How do you grip a surface where hydroxyl groups, lysines and exposed tyrosine rings sit side by side? This site on the cysteine metabolism repressor poses that problem for a minibinder, since covering a polar group means pulling water away from it.

Target: MKISTKGRYALRLMIDVAVHGGEEFVSLKDVAARQGISMKYLEQIAGLLGKAGFLRSGRGALGGYRLTKAPEEYTLGSILRLTEGNLAPVACLETEENACERCGVCPTLDFWTGLYAAVNEYVDRFTLADLVREELEKQGRASDPPQTEWQNAGLI

Starting binder: GPFLTREEIIAQFRQVVAELRDARRNGGPEERRRVEEEARLDLRSIRDVLRDYDPNWREIYDSILAQL

Folding the sequences together gives this model.
């Protein structure tokens, strides 16, 4: 299991819209410049998020995107499942159907099922608001000594 | 799923490099500046996406960039 660039960029787009938009629309050109991401990929991601109801587009030349709900109402798991499809650690758990012909006798299946549940529980424990808070804290601490904050929070 | 297939991302990469090379050789100062800024973001994202597909992504990336 590996989170793709699509998933990573989707999180950064959602954070950027939350931080810089508030109640107003954020242009993808401004997101691209701030995040260092190609417009070509941001347009695809914004379309996906818009169809899923996570973002709403504006109209006309003054268009852009805004959140459809408060940042605390988006679990990180919901965003990642949209971009990745599922977060299954092994192929046989990717669908509800039996993808493993030996599912009933597989000695490791319960272990993988437990890992899958643990991954889902973890990503659903966090919301977009948590990442927004981290972003704002890093912006406010750009001039501070970095050691104490990183050590205490265990952050990268 | 992924943004593009591996073949499609490589084709897009070659197009970005070709457009950048053309702007550097034949463009006026403003066109060159605009294309260079856009290409910088495109090439960064292309690198990130190639890493999703291929553990040898750096060799592919450097090979195509050498065509500038």
């Amino acid at each position: 299991m590996k989170i793709s660039t699509k998933g990573r960029y989707a999180l950064r787009l959602m954070i950027d819209v939350a931080v810089h938009g508030g109640e107003e629309f954020v242009s993808l050109k401004d997101v691209a410049a701030r995040q260092g991401i190609s417009m070509k990929y941001l347009e695809q991601i914004a379309g996906l998020l818009g169809k899923a109801g996570f973002l709403r587009s504006g109209r006309g030349a003054l268009g852009g995107y805004r959140l459809t709900k408060a940042p605390e109402e988006y679990t990180l798991g919901s965003i990642l499942r949209l971009t990745e499809g599922n977060l299954a650690p092994v192929a046989c758990l990717e669908t509800e159907e039996n993808a493993c012909e030996r599912c009933g006798v597989c000695p490791t299946l319960d272990f993988w099922t437990g890992l899958y549940a643990a991954v889902n529980e973890y990503v659903d424990r966090f919301t977009l608001a948590d990442l927004v808070r981290e972003e704002l804290e890093k912006q406010g601490r750009a001039s501070d000594p970095p050691q104490t904050e990183w050590q205490n929070a265990g952050l990268i | 799923g992924p943004f593009l297939t591996r073949e499609e991302i490589i084709a897009q990469f070659r197009q970005v490099v070709a457009e950048l090379r053309d702007a550097r050789r034949n463009g006026g100062p403003e066109e060159r500046r605009r294309v260079e800024e856009e290409a910088r973001l495109d090439l960064r994202s292309i690198r990130d996406v190639l890493r999703d597909y291929d553990p040898n992504w750096r060799e592919i990336y450097d090979s195509i960039l050498a065509q500038l």

All structures and binding outcomes here are computed predictions, not measurements. Mutations always refer to the binder.

## Mutant 1

Q: What does D42E+D52E do to target engagement?

A: Predicted engagement is far weaker. Originally, binder D42 bonds to target S38 and K40, and binder D52 to target T5. The mutant cannot be placed reliably; perhaps glutamate's extra carbon misaligns those bonds.

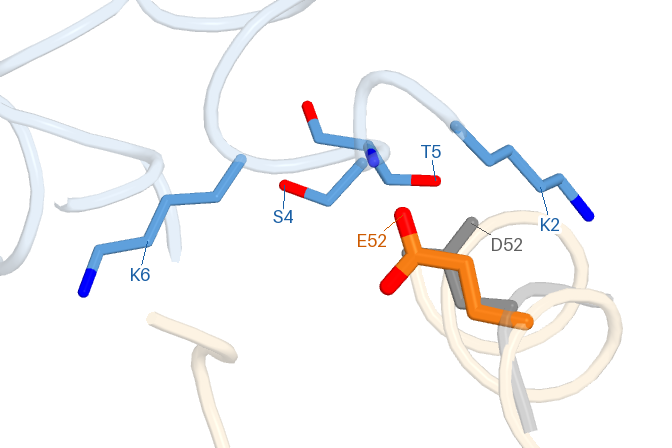
D52E near target S4 and T5, with the old side chain gray, the new orange and target residues blue. Each close-up shows one of several predicted models, with close polar atoms joined by dashes; the description keeps to bonds found in a majority of the models.

## Mutant 2

Q: Would F3V+L41I+S45L+D52E bind less well than the running best?

A: Yes, far less well in the prediction, with no convincing pose. Valine removes a ring nestled against target Y9 and Y41, while leucine removes binder S45's hydrogen-bonding hydroxyl. Any of the four changes could contribute.

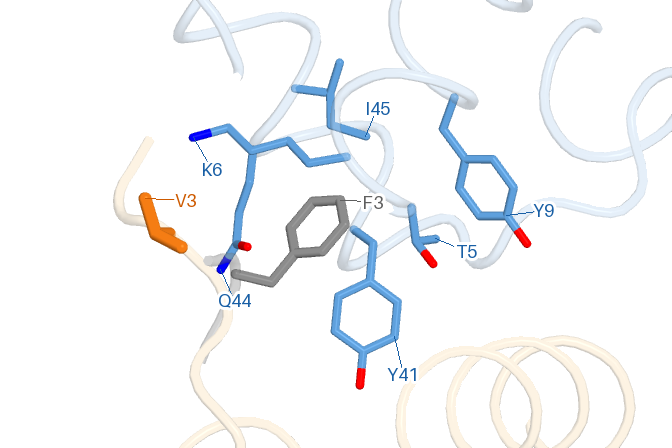
F3V near target Y9, Y41 and Q44.

## Mutant 3

Q: Is I9M+S45E+I46T+D52A enhancing, neutral or detrimental for affinity?

A: Strongly detrimental, as modelled. No dependable complex emerges, but alanine cannot reproduce binder D52's side-chain bonds to target T5, and glutamate may crowd the serine's spot.

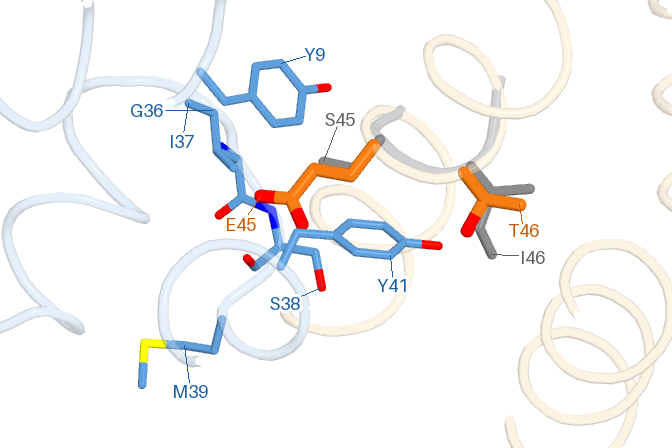
S45E+I46T near target Y9, S38 and Y41.

## Mutant 4

Q: So if I introduce L4E+I9V+Q12W+R44Y, does binding go down?

A: No, predicted binding goes up, making this the running best. In the binder's opening loop, E4 gains a salt bridge to target K6 and a hydrogen bond to target Q44. On helix 1, W12 trades glutamine's hydrogen bond for packing against target S38 and Y41. These gains plausibly outweigh reduced contact at binder positions 3, 9 and 44.

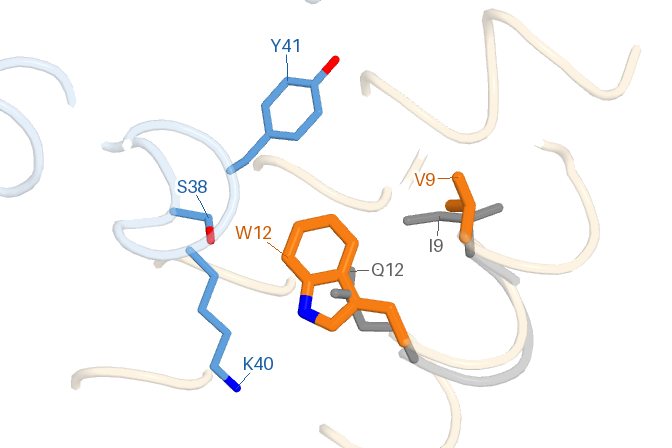
Q12W+I9V near target S38, K40 and Y41.

## Mutant 5

Q: What does P2N+D48W do to binding?

A: It impairs predicted binding. Binder N2 still bonds to target Q44, but W48, on helix 2, loses aspartate's hydrogen bond to target Y9. Binder S45 lets go of that tyrosine too, suggesting the bulky ring disturbs its neighbors.

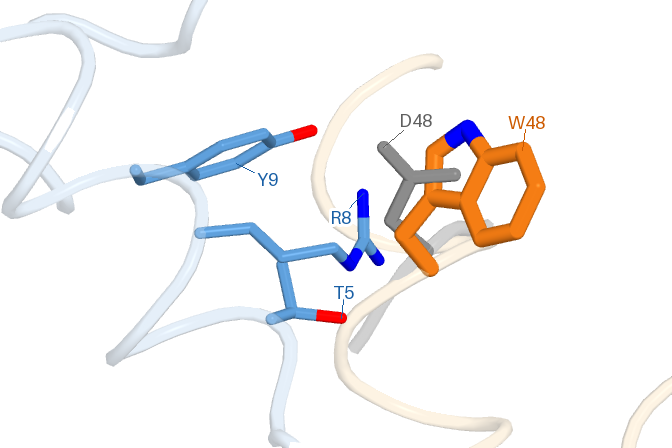
D48W near target T5, R8 and Y9.

## Mutant 6

Q: What follows for engagement from E4L+A18R+S45A+D62E?

A: Much weaker engagement is expected. Binder L4 gives up the salt bridge to target K6, and binder A45 the hydrogen bonds to target Y9 and S38. New hydrophobic contacts apparently cannot compensate. Binder positions 18 and 62 stay outside the interface.

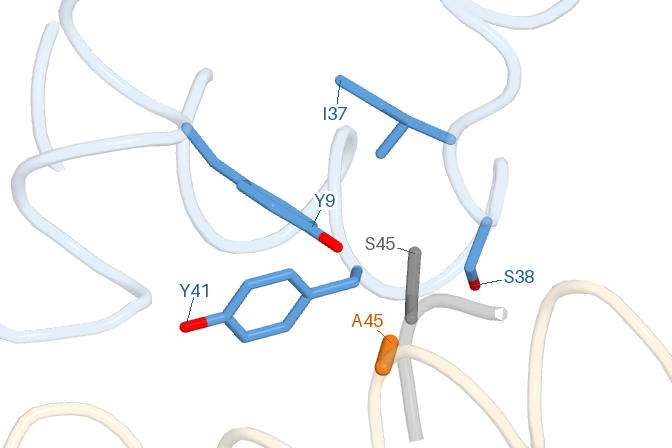
S45A near target Y9, S38 and Y41.

## Mutant 7

Q: Would F3W+E4D+L41K+D52F bind less well than the running best?

A: Yes, predicted binding is far poorer. Phenylalanine cannot supply binder D52's bonds to target T5, and lysine brings charge where leucine covered target A32 and G36. Without a trustworthy pose, these remain suspects only.

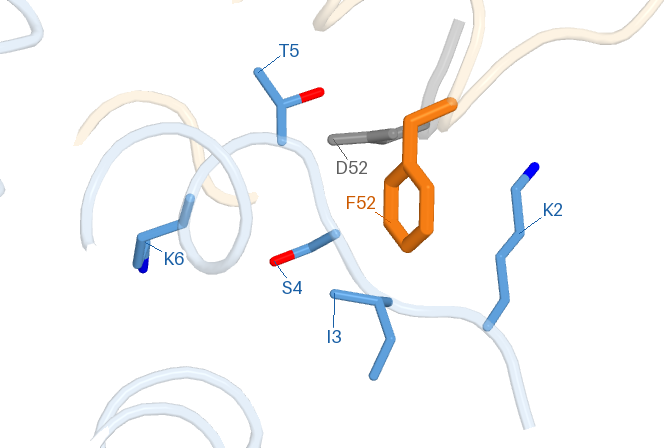
D52F near target S4, T5 and K6.

## Mutant 8

Q: How would you classify E4L+W12E+Y53L+D62E: enhancing, neutral or detrimental?

A: Very detrimental to computed affinity. The binder shifts, and its E12 pairs with target K40. That seems a poor exchange for tryptophan's packing and the salt bridge to target K6. Binder positions 53 and 62 make no lasting contact.

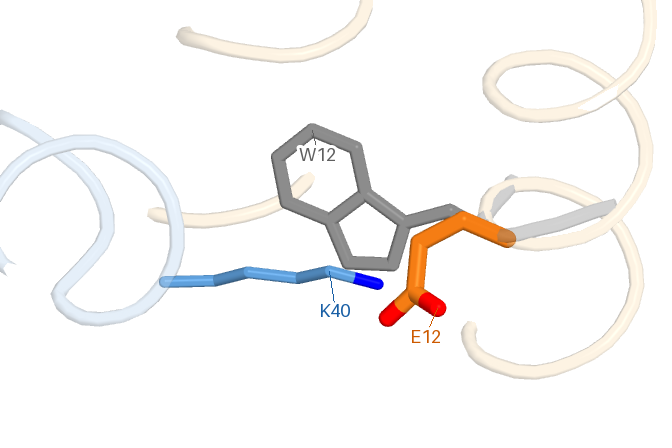
W12E near target K40.

## Mutant 9

Q: If I introduce L41T+D42N, does binding go down?

A: Yes, predicted binding drops sharply, and the pose becomes uncertain. Threonine offers target A32 and G36 less hydrophobic surface, while asparagine removes a negative charge beside target S38. Either could matter.

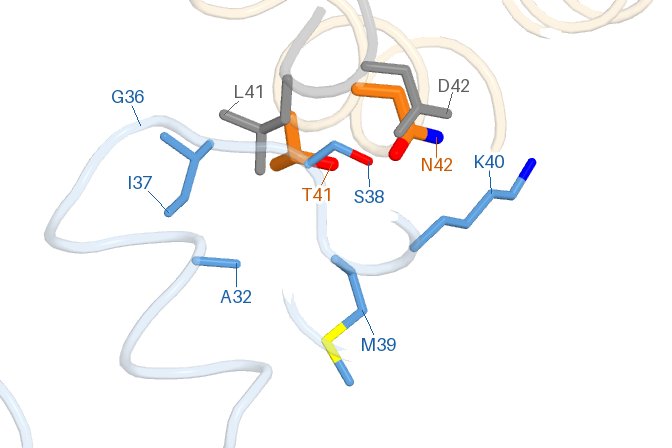
L41T+D42N near target A32, G36 and S38.

## Mutant 10

Q: How does L41I+D48L+D52L affect binding?

A: It severely impairs modelled binding, leaving no reliable complex. Both aspartates that bond to the target's T5 and Y9 patch become leucines, probably stranding polar groups without partners.

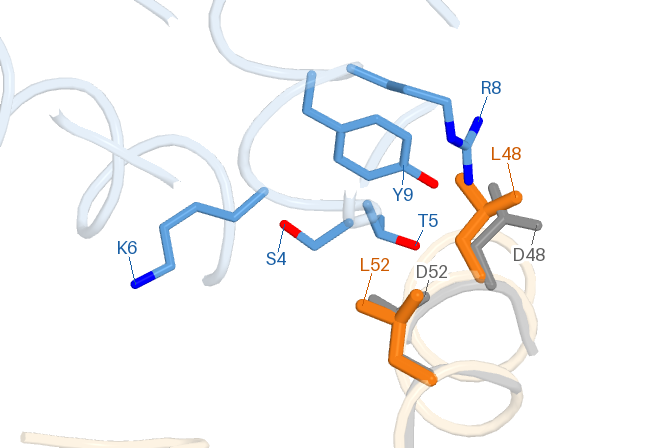
D48L+D52L near target S4, T5 and Y9.

## Mutant 11

Q: What would you predict for P2I+E4L+L41M+S45N?

A: Probably far weaker engagement. In a shifted pose, binder M41 reaches target W150 and binder N45 bonds to the backbone of target G36 and S38. However, the salt bridge to target K6 and serine's bond to target Y9 disappear, which likely costs more.

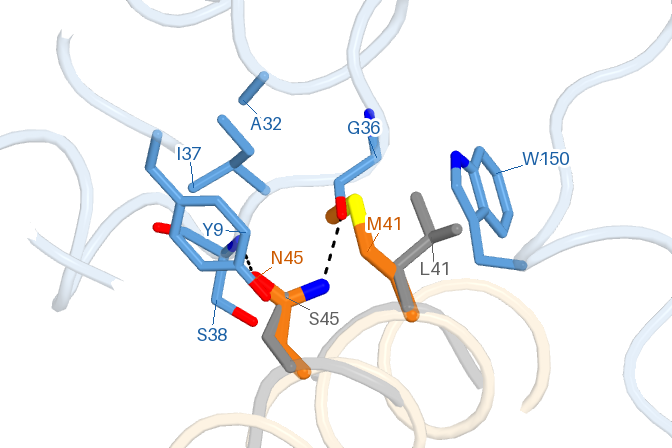
S45N+L41M near target Y9, G36, S38 and W150.

## Mutant 12

Q: Would F3L+Y44I bind less well than the running best?

A: No, it is predicted to bind better, and both mutations carry forward. Binder L3 keeps the packing against target K40 and Y41 and adds target Q44, so leucine may fit more snugly. Binder position 44 only grazes the target before and after, though its contribution cannot be separated.

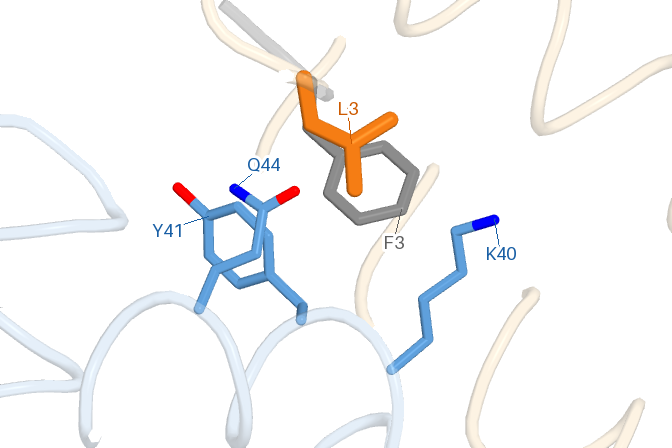
F3L near target K40, Y41 and Q44.

## Mutant 13

Q: Is L3Q+E4K+Q15R enhancing, neutral or detrimental?

A: Highly detrimental to predicted affinity. Binder Q3 swaps leucine's packing for a bond to target S4, and binder K4 loses the salt bridge to target K6, which it may now repel. Binder R15 finds no steady partner. A salt bridge gained between binder D42 and target K40 is apparently not enough.

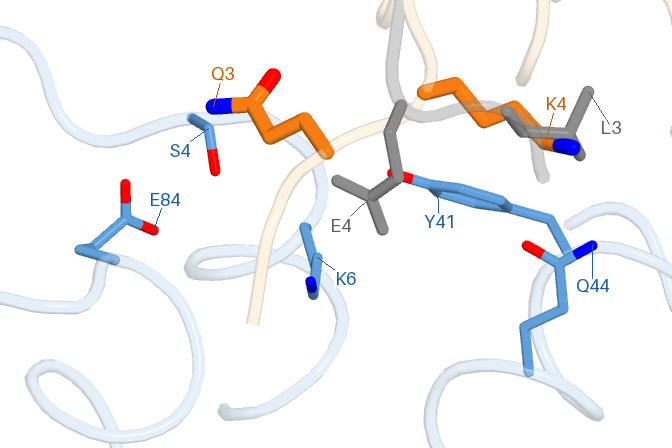
L3Q+E4K near target S4, K6, Y41 and Q44.

## Mutant 14

Q: So with L3F+L41E+I44L+S45R, does binding go down?

A: Yes, computed binding falls steeply, with no credible pose. Earlier designs accommodate phenylalanine at position 3, so suspicion falls more on charge at hydrophobic position 41 and a long arginine replacing the compact serine.

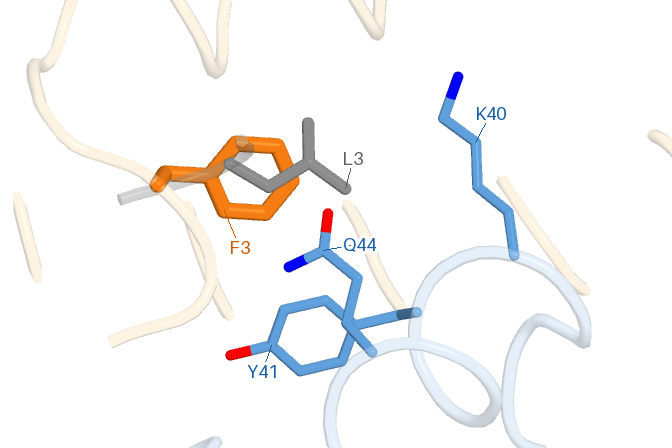
L3F near target K40, Y41 and Q44.

## Mutant 15

Q: What does D42S+I44H do to binding?

A: It greatly impairs predicted binding. Binder S42, perhaps too short, loses the hydrogen bond to target S38, and binder S45 loses its bond to target Y9. Histidine, like isoleucine, only brushes the surface.

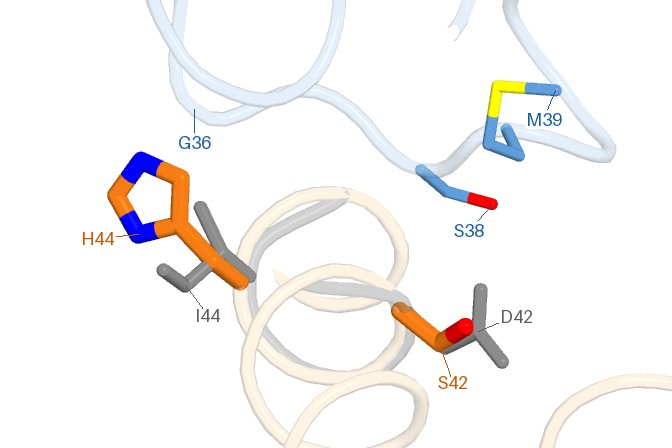
D42S+I44H near target G36, S38 and M39.

## Mutant 16

Q: What is the consequence of L41M+S45I for engagement?

A: It is expected to be much weaker. Binder M41 loses leucine's contact with target G36. Binder I45 still rests against target Y9 and S38 but bonds to neither, hinting that packing cannot replace the hydroxyl.

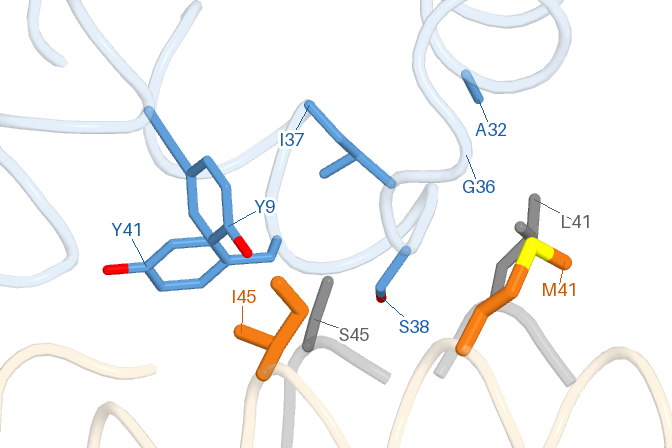
S45I+L41M near target Y9, G36 and S38.

## Mutant 17

Q: Would L3I+E4D+V49L bind less well than the running best?

A: No, predicted binding improves, and this becomes the running best. Binder I3 still packs against target K40 and Y41, and binder D4 keeps the salt bridge to target K6. Both gain hydrogen bonds to target Q44, a backbone bond in isoleucine's case. Binder L49 touches target T5 and Y41 as valine does, possibly filling the space better.

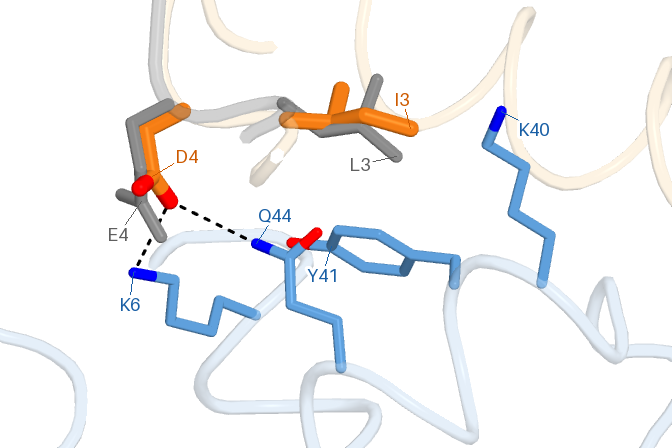
L3I+E4D near target K6, K40, Y41 and Q44.

## Mutant 18

Q: Is P2H+Q15E+L41R+D48I enhancing, neutral or detrimental?

A: Strongly detrimental, as computed. Binder E15 gains a salt bridge to target K40, but binder R41 loses leucine's packing, and binder I48 and S45 both lack the former bonds to target Y9. Those losses probably dominate.

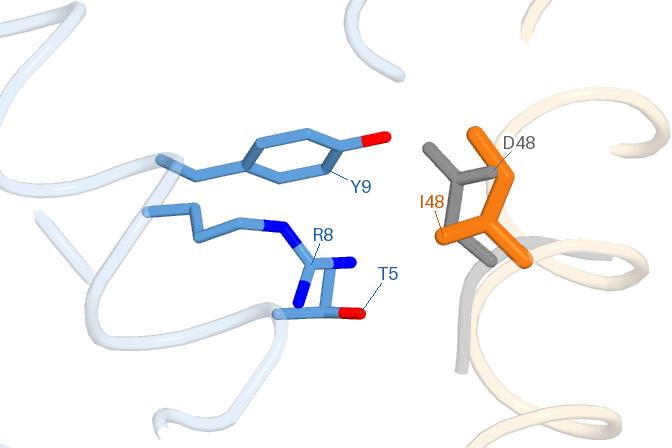
D48I near target T5, R8 and Y9.

## What this target wants

Mutant 17 is the overall best, predicted to bind far better than the start. It carries F3I+L4D+I9V+Q12W+R44I+V49L.

Final binder: GPIDTREEVIAWFRQVVAELRDARRNGGPEERRRVEEEARLDLISIRDLLRDYDPNWREIYDSILAQL

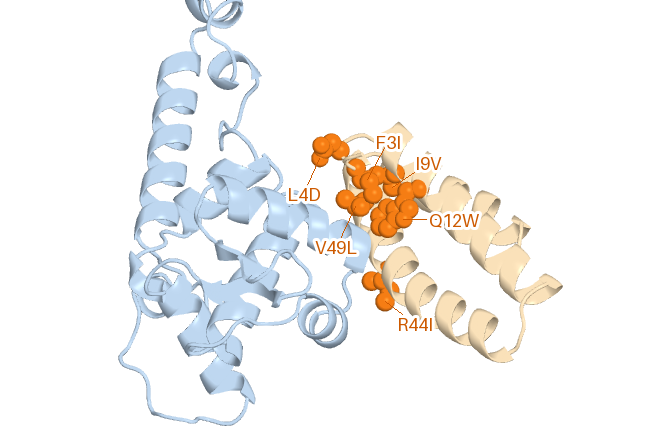
The final complex, with the target pale blue, the binder pale orange and side chains changed from the start as orange spheres.

The predictions favor short polar side chains along binder helix 2: D42 for target S38, S45 for target Y9 and S38, D48 for target T5 and Y9, and D52 for target T5. Around them, they favor hydrophobic packing, with binder L41 against target A32 and G36, and binder I3, W12 and L49 around target Y41. An acid at binder position 4, either aspartate or glutamate, pairs with target K6.

They disfavor designs that replace S45, put hydrophobic residues at binder positions 48 or 52, make position 41 polar, or strip the acid from position 4 or 42. Every mutant combines several changes, so each single-position preference is an inference.